Biochemist: Which surface of the target does this minibinder cover?

Structural biologist: The target is an XRE family transcriptional regulator from Bacillaceae. The binder lays two helices across a patch formed by two helical segments and the loops that follow them, one of which ends the chain. All the structures and changes in binding we discuss are computed, not measured.

Biochemist: The target sequence is: MENTLDLKKDMHNIYIKAKKECNYNASRYLQMISTNESPVTIARKLTISNTPTEGFTKLWEMGRLDLTVEALIYENEEYHKFFTEEELYFIKNKLSKYSYL

The starting binder is: NLAFILALAIAKILRKLLRQLFDLEAAGKADAETYRLRRIAQRELRRLRRYIRRERRRREREERRQNQ

The predicted pose of the binder on its target:
């Protein structure tokens, strides 16, 4: 079962929504997801970090953590198979820290 | 409606407070009261987020019904 194309499409969709609904143009994020690199590799880099990205913090301040890659992965169980249990726990804890959970 | 508007405003205030509390923690200036306030603000923000999410879904369903 190949879900990586679905993940790439969803990652692009949250970019579009952030631009339309929050007037937030995440150009560096768009550059990252527009490469030939695997969307799973990109999602891991963005979500499994000790310091929240500028994009995550901005969306949190706007009350739109639903538009983060962290929330995208957490809310869509079909993507959980791409991550270890430790990585998913890290994502869950981050979302809980910022009151998404 | 007034409750929804207030929930949005209060959630915004709580996020600003939380940002300040997180900054204190990152600077090594947090004490026990800082962590207590952080936990309270996080809990209340979660409650407001759940309410706001439910209310937005209700309003979106109502708009779709009125357009058809």
């Amino acid at each position: 079962m190949e879900n990586t194309l679905d993940l790439k499409k969803d990652m692009h969709n949250i970019y579009i929504k952030a631009k339309k609904e929050c007037n937030y143009n995440a150009s560096r994020y768009l550059q990252m997801i527009s490469t030939n690199e695997s969307p799973v590799t990109i999602a891991r880099k963005l979500t499994i970090s000790n310091t929240p990205t500028e994009g995550f913090t901005k969306l949190w301040e706007m009350g739109r953590l639903d538009l983060t890659v962290e929330a995208l992965i957490y809310e869509n169980e079909e993507y959980h198979k791409f991550f270890t249990e430790e990585e998913l726990y890290f994502i869950k804890n981050k979302l809980s820290k910022y009151s998404y959970l | 409606n007034l409750a929804f508007i207030l929930a949005l405003a209060i959630a915004k205030i709580l996020r600003k407070l939380l940002r300040q509390l997180f900054d204190l923690e990152a600077a090594g200036k947090a004490d026990a009261e800082t962590y207590r306030l952080r936990r309270i603000a996080q809990r209340e923000l979660r409650r407001l987020r759940r309410y706001i999410r439910r209310e937005r879904r209700r309003r979106e369903r109502e708009e779709r019904r009125q357009n058809q």

How do they meet?

Structural biologist: In the model, the binder's first helix covers the target's Trp60, Glu61, Gly63, Lys97 and Tyr98. Its second helix runs along the target's Lys97 to Leu101. Each candidate is built from, and compared with, the best design so far, which we call the baseline.

Biochemist: The first candidate changes the binder's Phe22 to Asp, Gln42 to Leu and Arg49 to Gln. Phe22 rests on the target's Trp60, Lys97 and Tyr98, Gln42 hydrogen-bonds to Lys97 and Ser99, and Arg49 lies against Tyr100, bonding to its backbone. How does the bound state respond?

Structural biologist: It is predicted to be greatly destabilised, and no reliable pose emerges. Putting a charge against aromatic rings while removing a hydrogen-bonding amide is plausibly costly, but the substitutions cannot be judged separately.

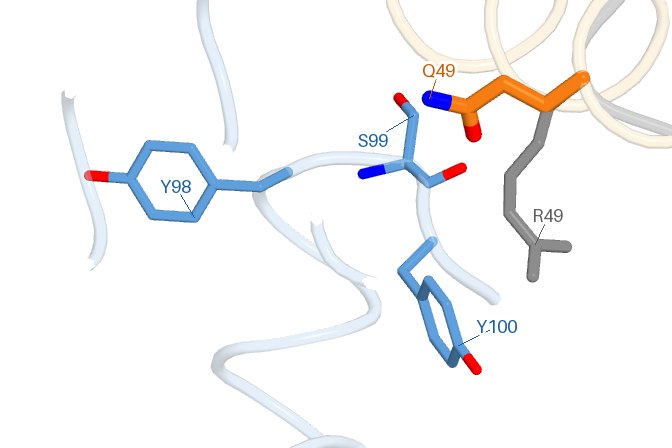
Arg49 to Gln, overlaid on the baseline pose near the target's Tyr98, Ser99 and Tyr100, with the old side chain gray, the new one orange and target residues blue. Here and below, any dashes link polar atoms that lie close in one sampled model; a bond that most other predictions lack is treated as absent in the text.

Biochemist: Take Arg15 to Tyr with Gln42 to Tyr. In the first helix, Arg15 lies against the target's Trp60, Glu61 and Gly63 and hydrogen-bonds to the backbone of the first two, while Gln42 holds Lys97 and Ser99. Does this bind more or less avidly?

Structural biologist: Far less avidly, by prediction, with no dependable placement. Rigid rings may be unable to reach the backbone groups that the flexible originals engage.

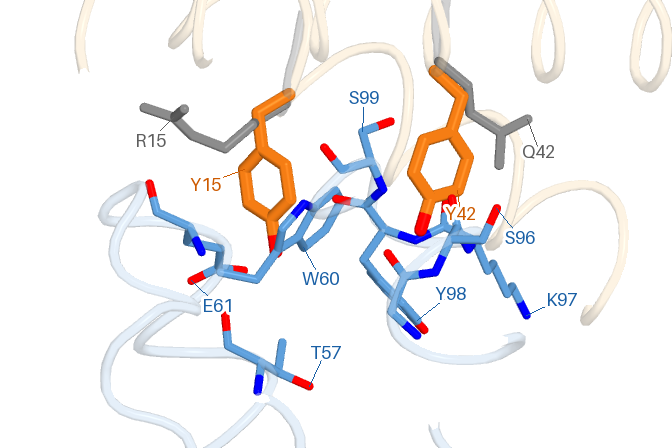
Arg15 to Tyr and Gln42 to Tyr, overlaid on the baseline pose near the target's Trp60, Glu61, Lys97 and Ser99.

Biochemist: What is the outcome of Arg19 to Leu? That first-helix arginine touches the target's Trp60 and forms a salt bridge with Glu61.

Structural biologist: A reduction in predicted binding. Leucine still touches Trp60 but cannot pair with Glu61. The lost charge pair may contribute, as may the fit of a branched side chain here.

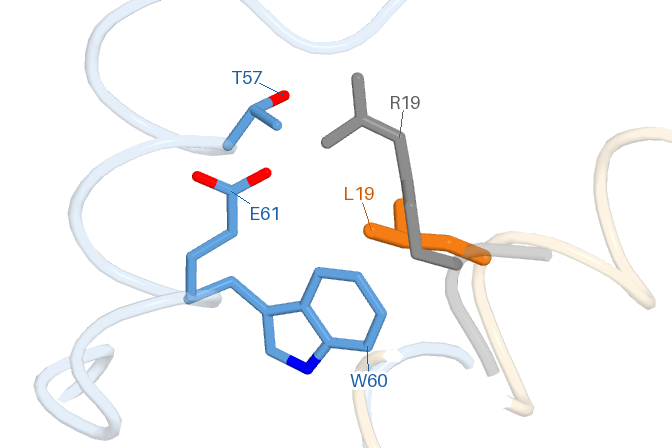
Arg19 to Leu beside the target's Thr57, Trp60 and Glu61.

Biochemist: Now Leu18 to Trp, Phe22 to Tyr and Arg49 to Val. Leu18 contacts the target's Trp60, Phe22 sits on Trp60, Lys97 and Tyr98, and Arg49 engages Tyr100. What happens to the complex?

Structural biologist: Its predicted stability is about the same, so the baseline stays. Trp18 spans Trp60, Lys97 and Tyr98, while Tyr22 touches and hydrogen-bonds to Lys97 alone. Val49 keeps contact with Tyr100 without the hydrogen bond. The binder's Gln42 and Arg46 gain bonds to Ser96, and its Arg53 pairs with Glu75, but Arg15 and Arg19 lose Glu61. Gains and losses seem to cancel, with tryptophan taking over the phenylalanine's role.

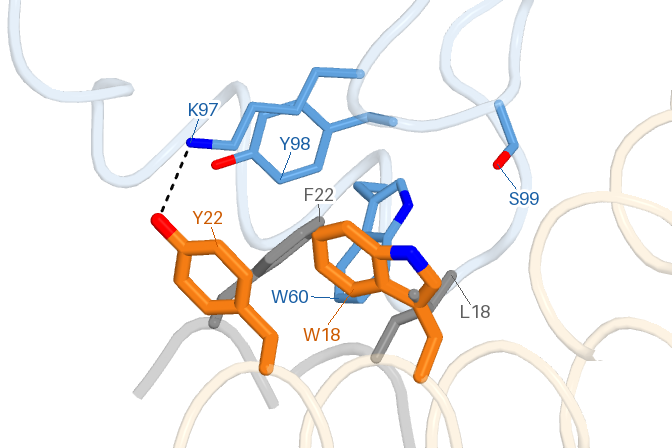
Leu18 to Trp and Phe22 to Tyr beside the target's Trp60, Lys97, Tyr98 and Ser99.

Biochemist: Consider Arg15 to Lys, Gln42 to Asn and Arg49 to Asp. The originals all hydrogen-bond to target backbone, around Trp60, Lys97 and Tyr100 respectively. Is binding tighter or looser?

Structural biologist: Much looser in the prediction, which finds no convincing arrangement. Lysine lacks arginine's broad bonding group, asparagine is shorter than glutamine, and aspartate reverses a charge. Any of these could disrupt the backbone contacts.

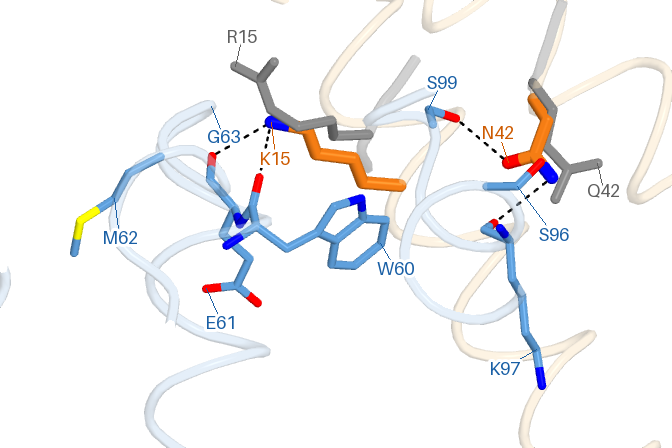
Arg15 to Lys and Gln42 to Asn near the target's Trp60, Glu61, Lys97 and Ser99.

Biochemist: What comes of Arg19 to Ala with Thr34 to Glu? Arg19 meets the target's Trp60 and Glu61, while Thr34, in the second helix, has no lasting target contact.

Structural biologist: A predicted improvement, and this becomes the baseline. Ala19 still touches Trp60, and Glu34 stays off the target. The salt bridge is therefore dispensable in this combination. Alanine may fit better than leucine, or Glu34 may help a very positively charged binder, but neither is isolated.

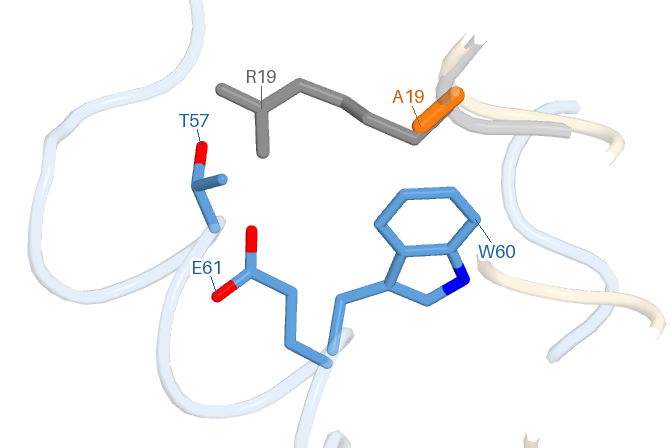
Arg19 to Ala beside the target's Thr57, Trp60 and Glu61.

Biochemist: Next are Arg15 to Leu, Phe22 to Glu and Arg46 to Val. Arg15 holds the target's Trp60 and Glu61, and Phe22 covers Trp60, Lys97 and Tyr98. Arg46, in the second helix, now rests on Ser99 and Leu101. What is the impact on the bound state?

Structural biologist: Severe predicted destabilisation, leaving the pose uncertain. Leucine cannot make arginine's side-chain hydrogen bonds, glutamate replaces a hydrophobic ring with a charge, and valine has little reach. All three could contribute.

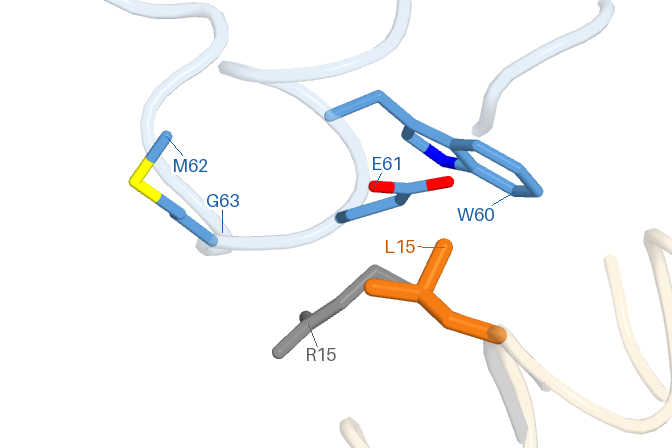
Arg15 to Leu, overlaid on the baseline pose near the target's Trp60, Glu61, Met62 and Gly63.

Biochemist: And Ala19 to Phe with Phe22 to Glu? Both originals touch the target's Trp60, and Phe22 also reaches Lys97 and Tyr98. More avid or less?

Structural biologist: Far less avid, as modelled, and the binder has no clear position. A ring at 19 apparently cannot make up for the one removed at 22, and may itself crowd Trp60.

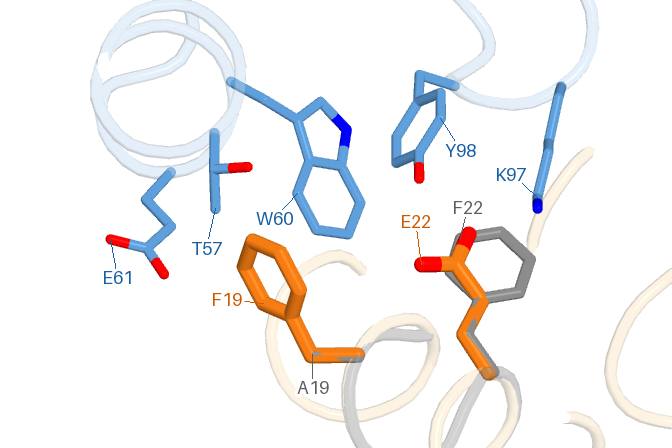
Ala19 to Phe and Phe22 to Glu, overlaid on the baseline pose near the target's Trp60, Glu61, Lys97 and Tyr98.

Biochemist: In the second helix, take Leu45 to Gln, Arg46 to Gln and Arg49 to Val. Leu45 touches the target's Ser99, Arg46 touches Ser99 and Leu101, and Arg49 now simply lies against Tyr100. What is the result?

Structural biologist: A large reduction in predicted binding, with no trustworthy pose. Val49 appeared in an earlier candidate that held its ground, which casts suspicion on positions 45 and 46, although the accompanying substitutions differ.

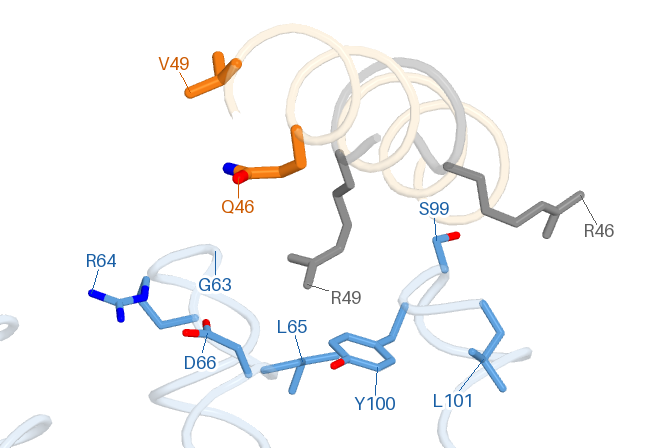
Arg46 to Gln and Arg49 to Val, overlaid on the baseline pose near the target's Ser99, Tyr100 and Leu101.

Biochemist: How do Ala3 to Met, Ala26 to Asp and Arg43 to Asp affect the complex? The first two are in the first helix and the third in the second, none in steady contact with the target.

Structural biologist: It is predicted to be stabilised, and all three carry forward. The new residues also stay off the target, but the binder's Arg46 gains a hydrogen bond to the backbone of the target's Ser96. Less excess positive charge might help the helices settle, though the contacts do not identify a cause.

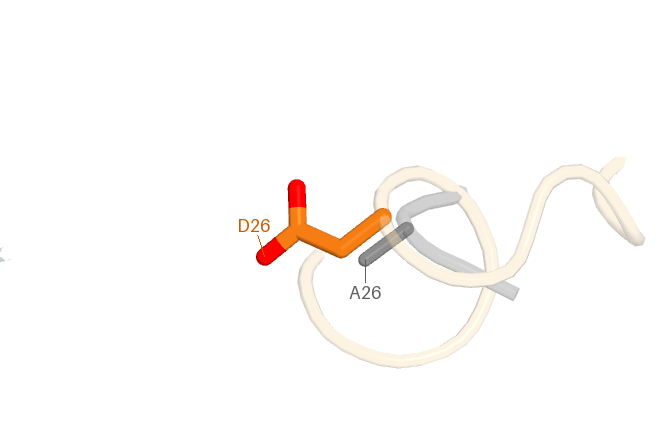
Ala26 to Asp, with no target residue close enough to draw.

Biochemist: Does Ile5 to Met bind more or less avidly? Ile5 is early in the first helix and makes no persistent target contact.

Structural biologist: About equally avidly, by prediction, so the baseline stands. Methionine likewise stays clear, and exchanging hydrophobic residues there probably leaves the interface undisturbed.

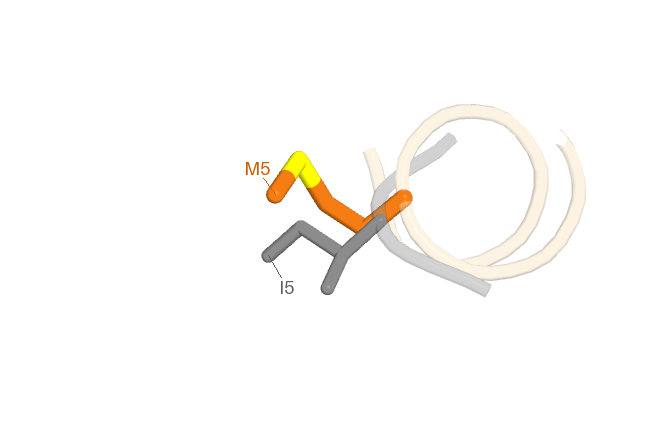
Ile5 to Met, with no target residue within drawing range.

Biochemist: What about Leu18 to His with Phe22 to Leu? Both originals lie on the target's Trp60, with Phe22 extending to Lys97 and Tyr98.

Structural biologist: A steep fall in predicted binding, and no settled pose. Histidine is more polar than leucine, and leucine is smaller than phenylalanine, so together they probably erode the hydrophobic cover over Trp60.

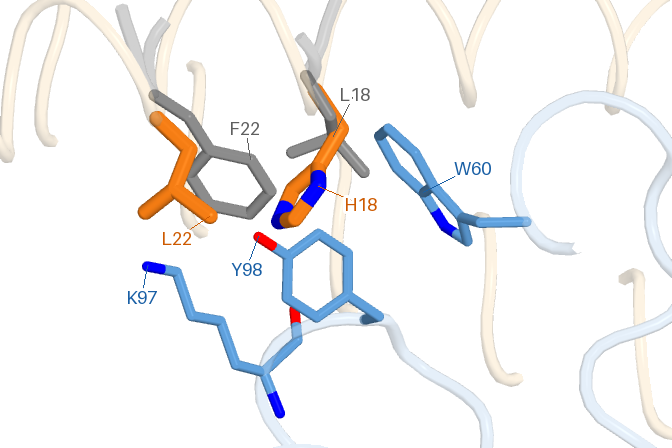
Leu18 to His and Phe22 to Leu, overlaid on the baseline pose near the target's Trp60, Lys97 and Tyr98.

Biochemist: How would you characterise Arg15 to Asn alone? The arginine lies along the target's Trp60 and Glu61, bonding to the backbone of both.

Structural biologist: The modelled bound state is destabilised. Asn15 keeps its contact and backbone bond with Trp60 but loses Glu61, while the binder's Arg49 shifts from Tyr100 to Gly63. Asparagine seems too short to span the site as arginine does.

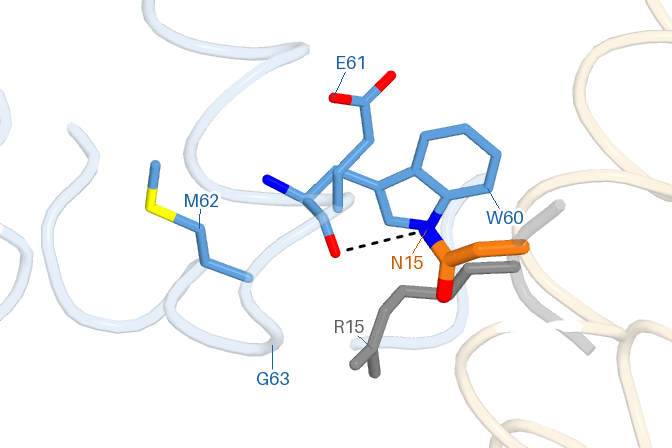
Arg15 to Asn beside the target's Trp60, Glu61, Met62 and Gly63.

Biochemist: With Arg49 to Asn, is binding stronger or weaker? In the baseline, Arg49 leans on the target's Tyr100 without a hydrogen bond.

Structural biologist: Stronger in the prediction, making this the baseline. Asn49 hydrogen-bonds to the backbone of the target's Ser99. The binder's Arg53 gains a bond to the Tyr100 backbone, while Arg46 stops touching Ser99. The short amide probably suits this nearby backbone and leaves room for Arg53.

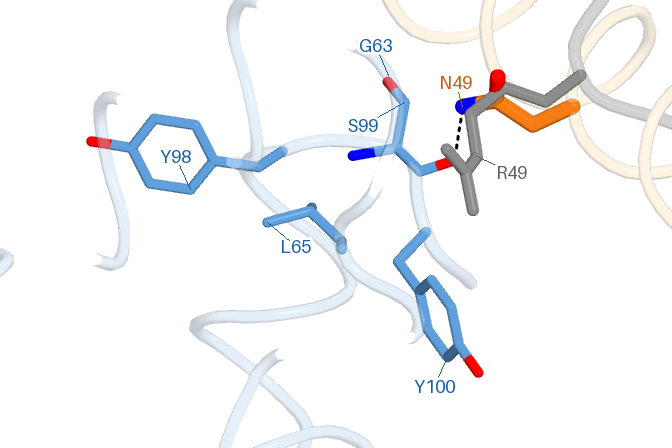
Arg49 to Asn among the target's Gly63, Leu65, Tyr98, Ser99 and Tyr100.

Biochemist: What does Phe4 to Tyr do? Phe4, near the start of the first helix, has no stable contact with the target.

Structural biologist: No meaningful shift is predicted, and Phe4 stays. Tyrosine makes no steady contact either, so its hydroxyl seems to add nothing to the interface.

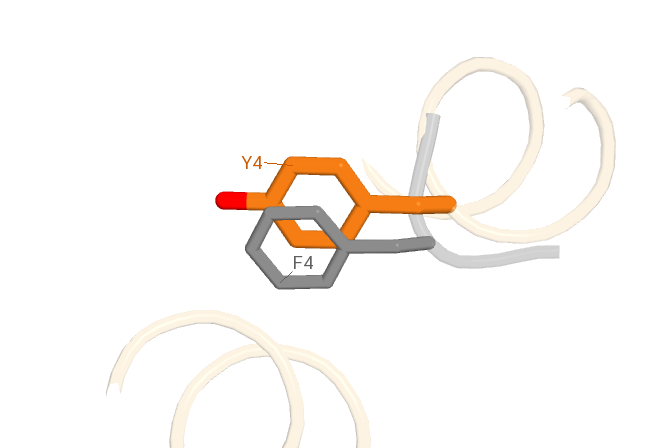
Phe4 to Tyr, with no target residue near enough to show.

Biochemist: Take Phe22 to Glu by itself, replacing the ring that rests on the target's Trp60, Lys97 and Tyr98. How does the bound state fare?

Structural biologist: It is predicted to be strongly destabilised. Glu22 makes no steady target contact. The binder's Arg15 no longer lies against Glu61, Ala19 leaves Trp60, and Gln42 loses its bond to Lys97. Its Arg56 instead meets the target's Arg64 and Asp66, and its Glu60 pairs with the target's Lys17. This suggests that the ring seats both helices, and that the new salt bridges are poor compensation.

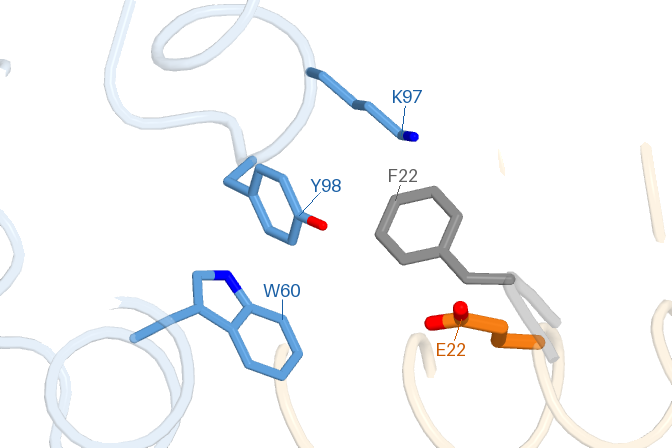
Phe22 to Glu near the target's Trp60, Lys97 and Tyr98.

Biochemist: And the outcome of Arg15 to Met, Leu45 to Lys and Arg50 to Asn? Arg15 engages the target's Trp60, Glu61 and Gly63, Leu45 touches Ser99, and Arg50, in the second helix, has no regular contact.

Structural biologist: A large predicted reduction, with the binding position unresolved. Methionine has length but lacks arginine's hydrogen-bond donors, and lysine puts a charge at a hydrophobic contact. Their shares cannot be separated from that of Asn50.

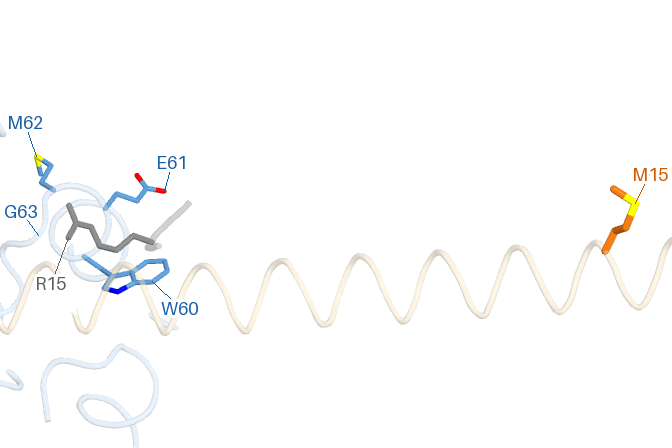
Arg15 to Met, overlaid on the baseline pose near the target's Trp60, Glu61, Met62 and Gly63.

Biochemist: Which design comes out best overall?

Structural biologist: The one carrying Ala3 to Met, Arg19 to Ala, Ala26 to Asp, Thr34 to Glu, Arg43 to Asp and Arg49 to Asn. It is predicted to bind far better than the start, with a confidently modelled interface.

Its sequence is: NLMFILALAIAKILRKLLAQLFDLEDAGKADAEEYRLRRIAQDELRRLNRYIRRERRRREREERRQNQ

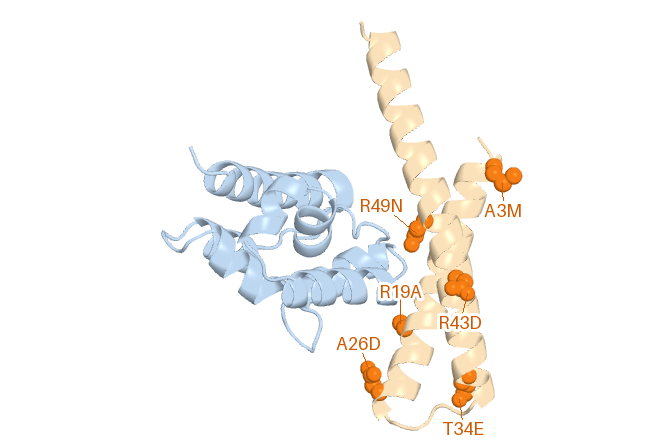
The whole final complex, with the target pale blue, the binder pale orange and side chains that differ from the start as orange spheres.

Biochemist: So what does this target want from a binder?

Structural biologist: The predictions favor hydrophobic cover over its Trp60, Lys97 and Tyr98, flanked by hydrogen bonds to its backbone. On the binder's first helix, that means an aromatic Phe22 supported by Leu18, and a long Arg15 reaching Trp60 and Glu61. Alanine serves at 19, though it is only seen alongside Glu34.

On the second helix, they favor a short amide at 49 for the Ser99 backbone, with Arg53 bonding to Tyr100. Gln42, Leu45 and Arg46 are worth keeping along the target's Ser96 to Leu101, although none is changed alone. Acidic residues away from the interface accompany predicted gains, without individual credit.

The predictions argue against an acidic residue at 22, a short side chain at 15, leucine at 19, and thinning the hydrophobic cover at 18 and 22 together.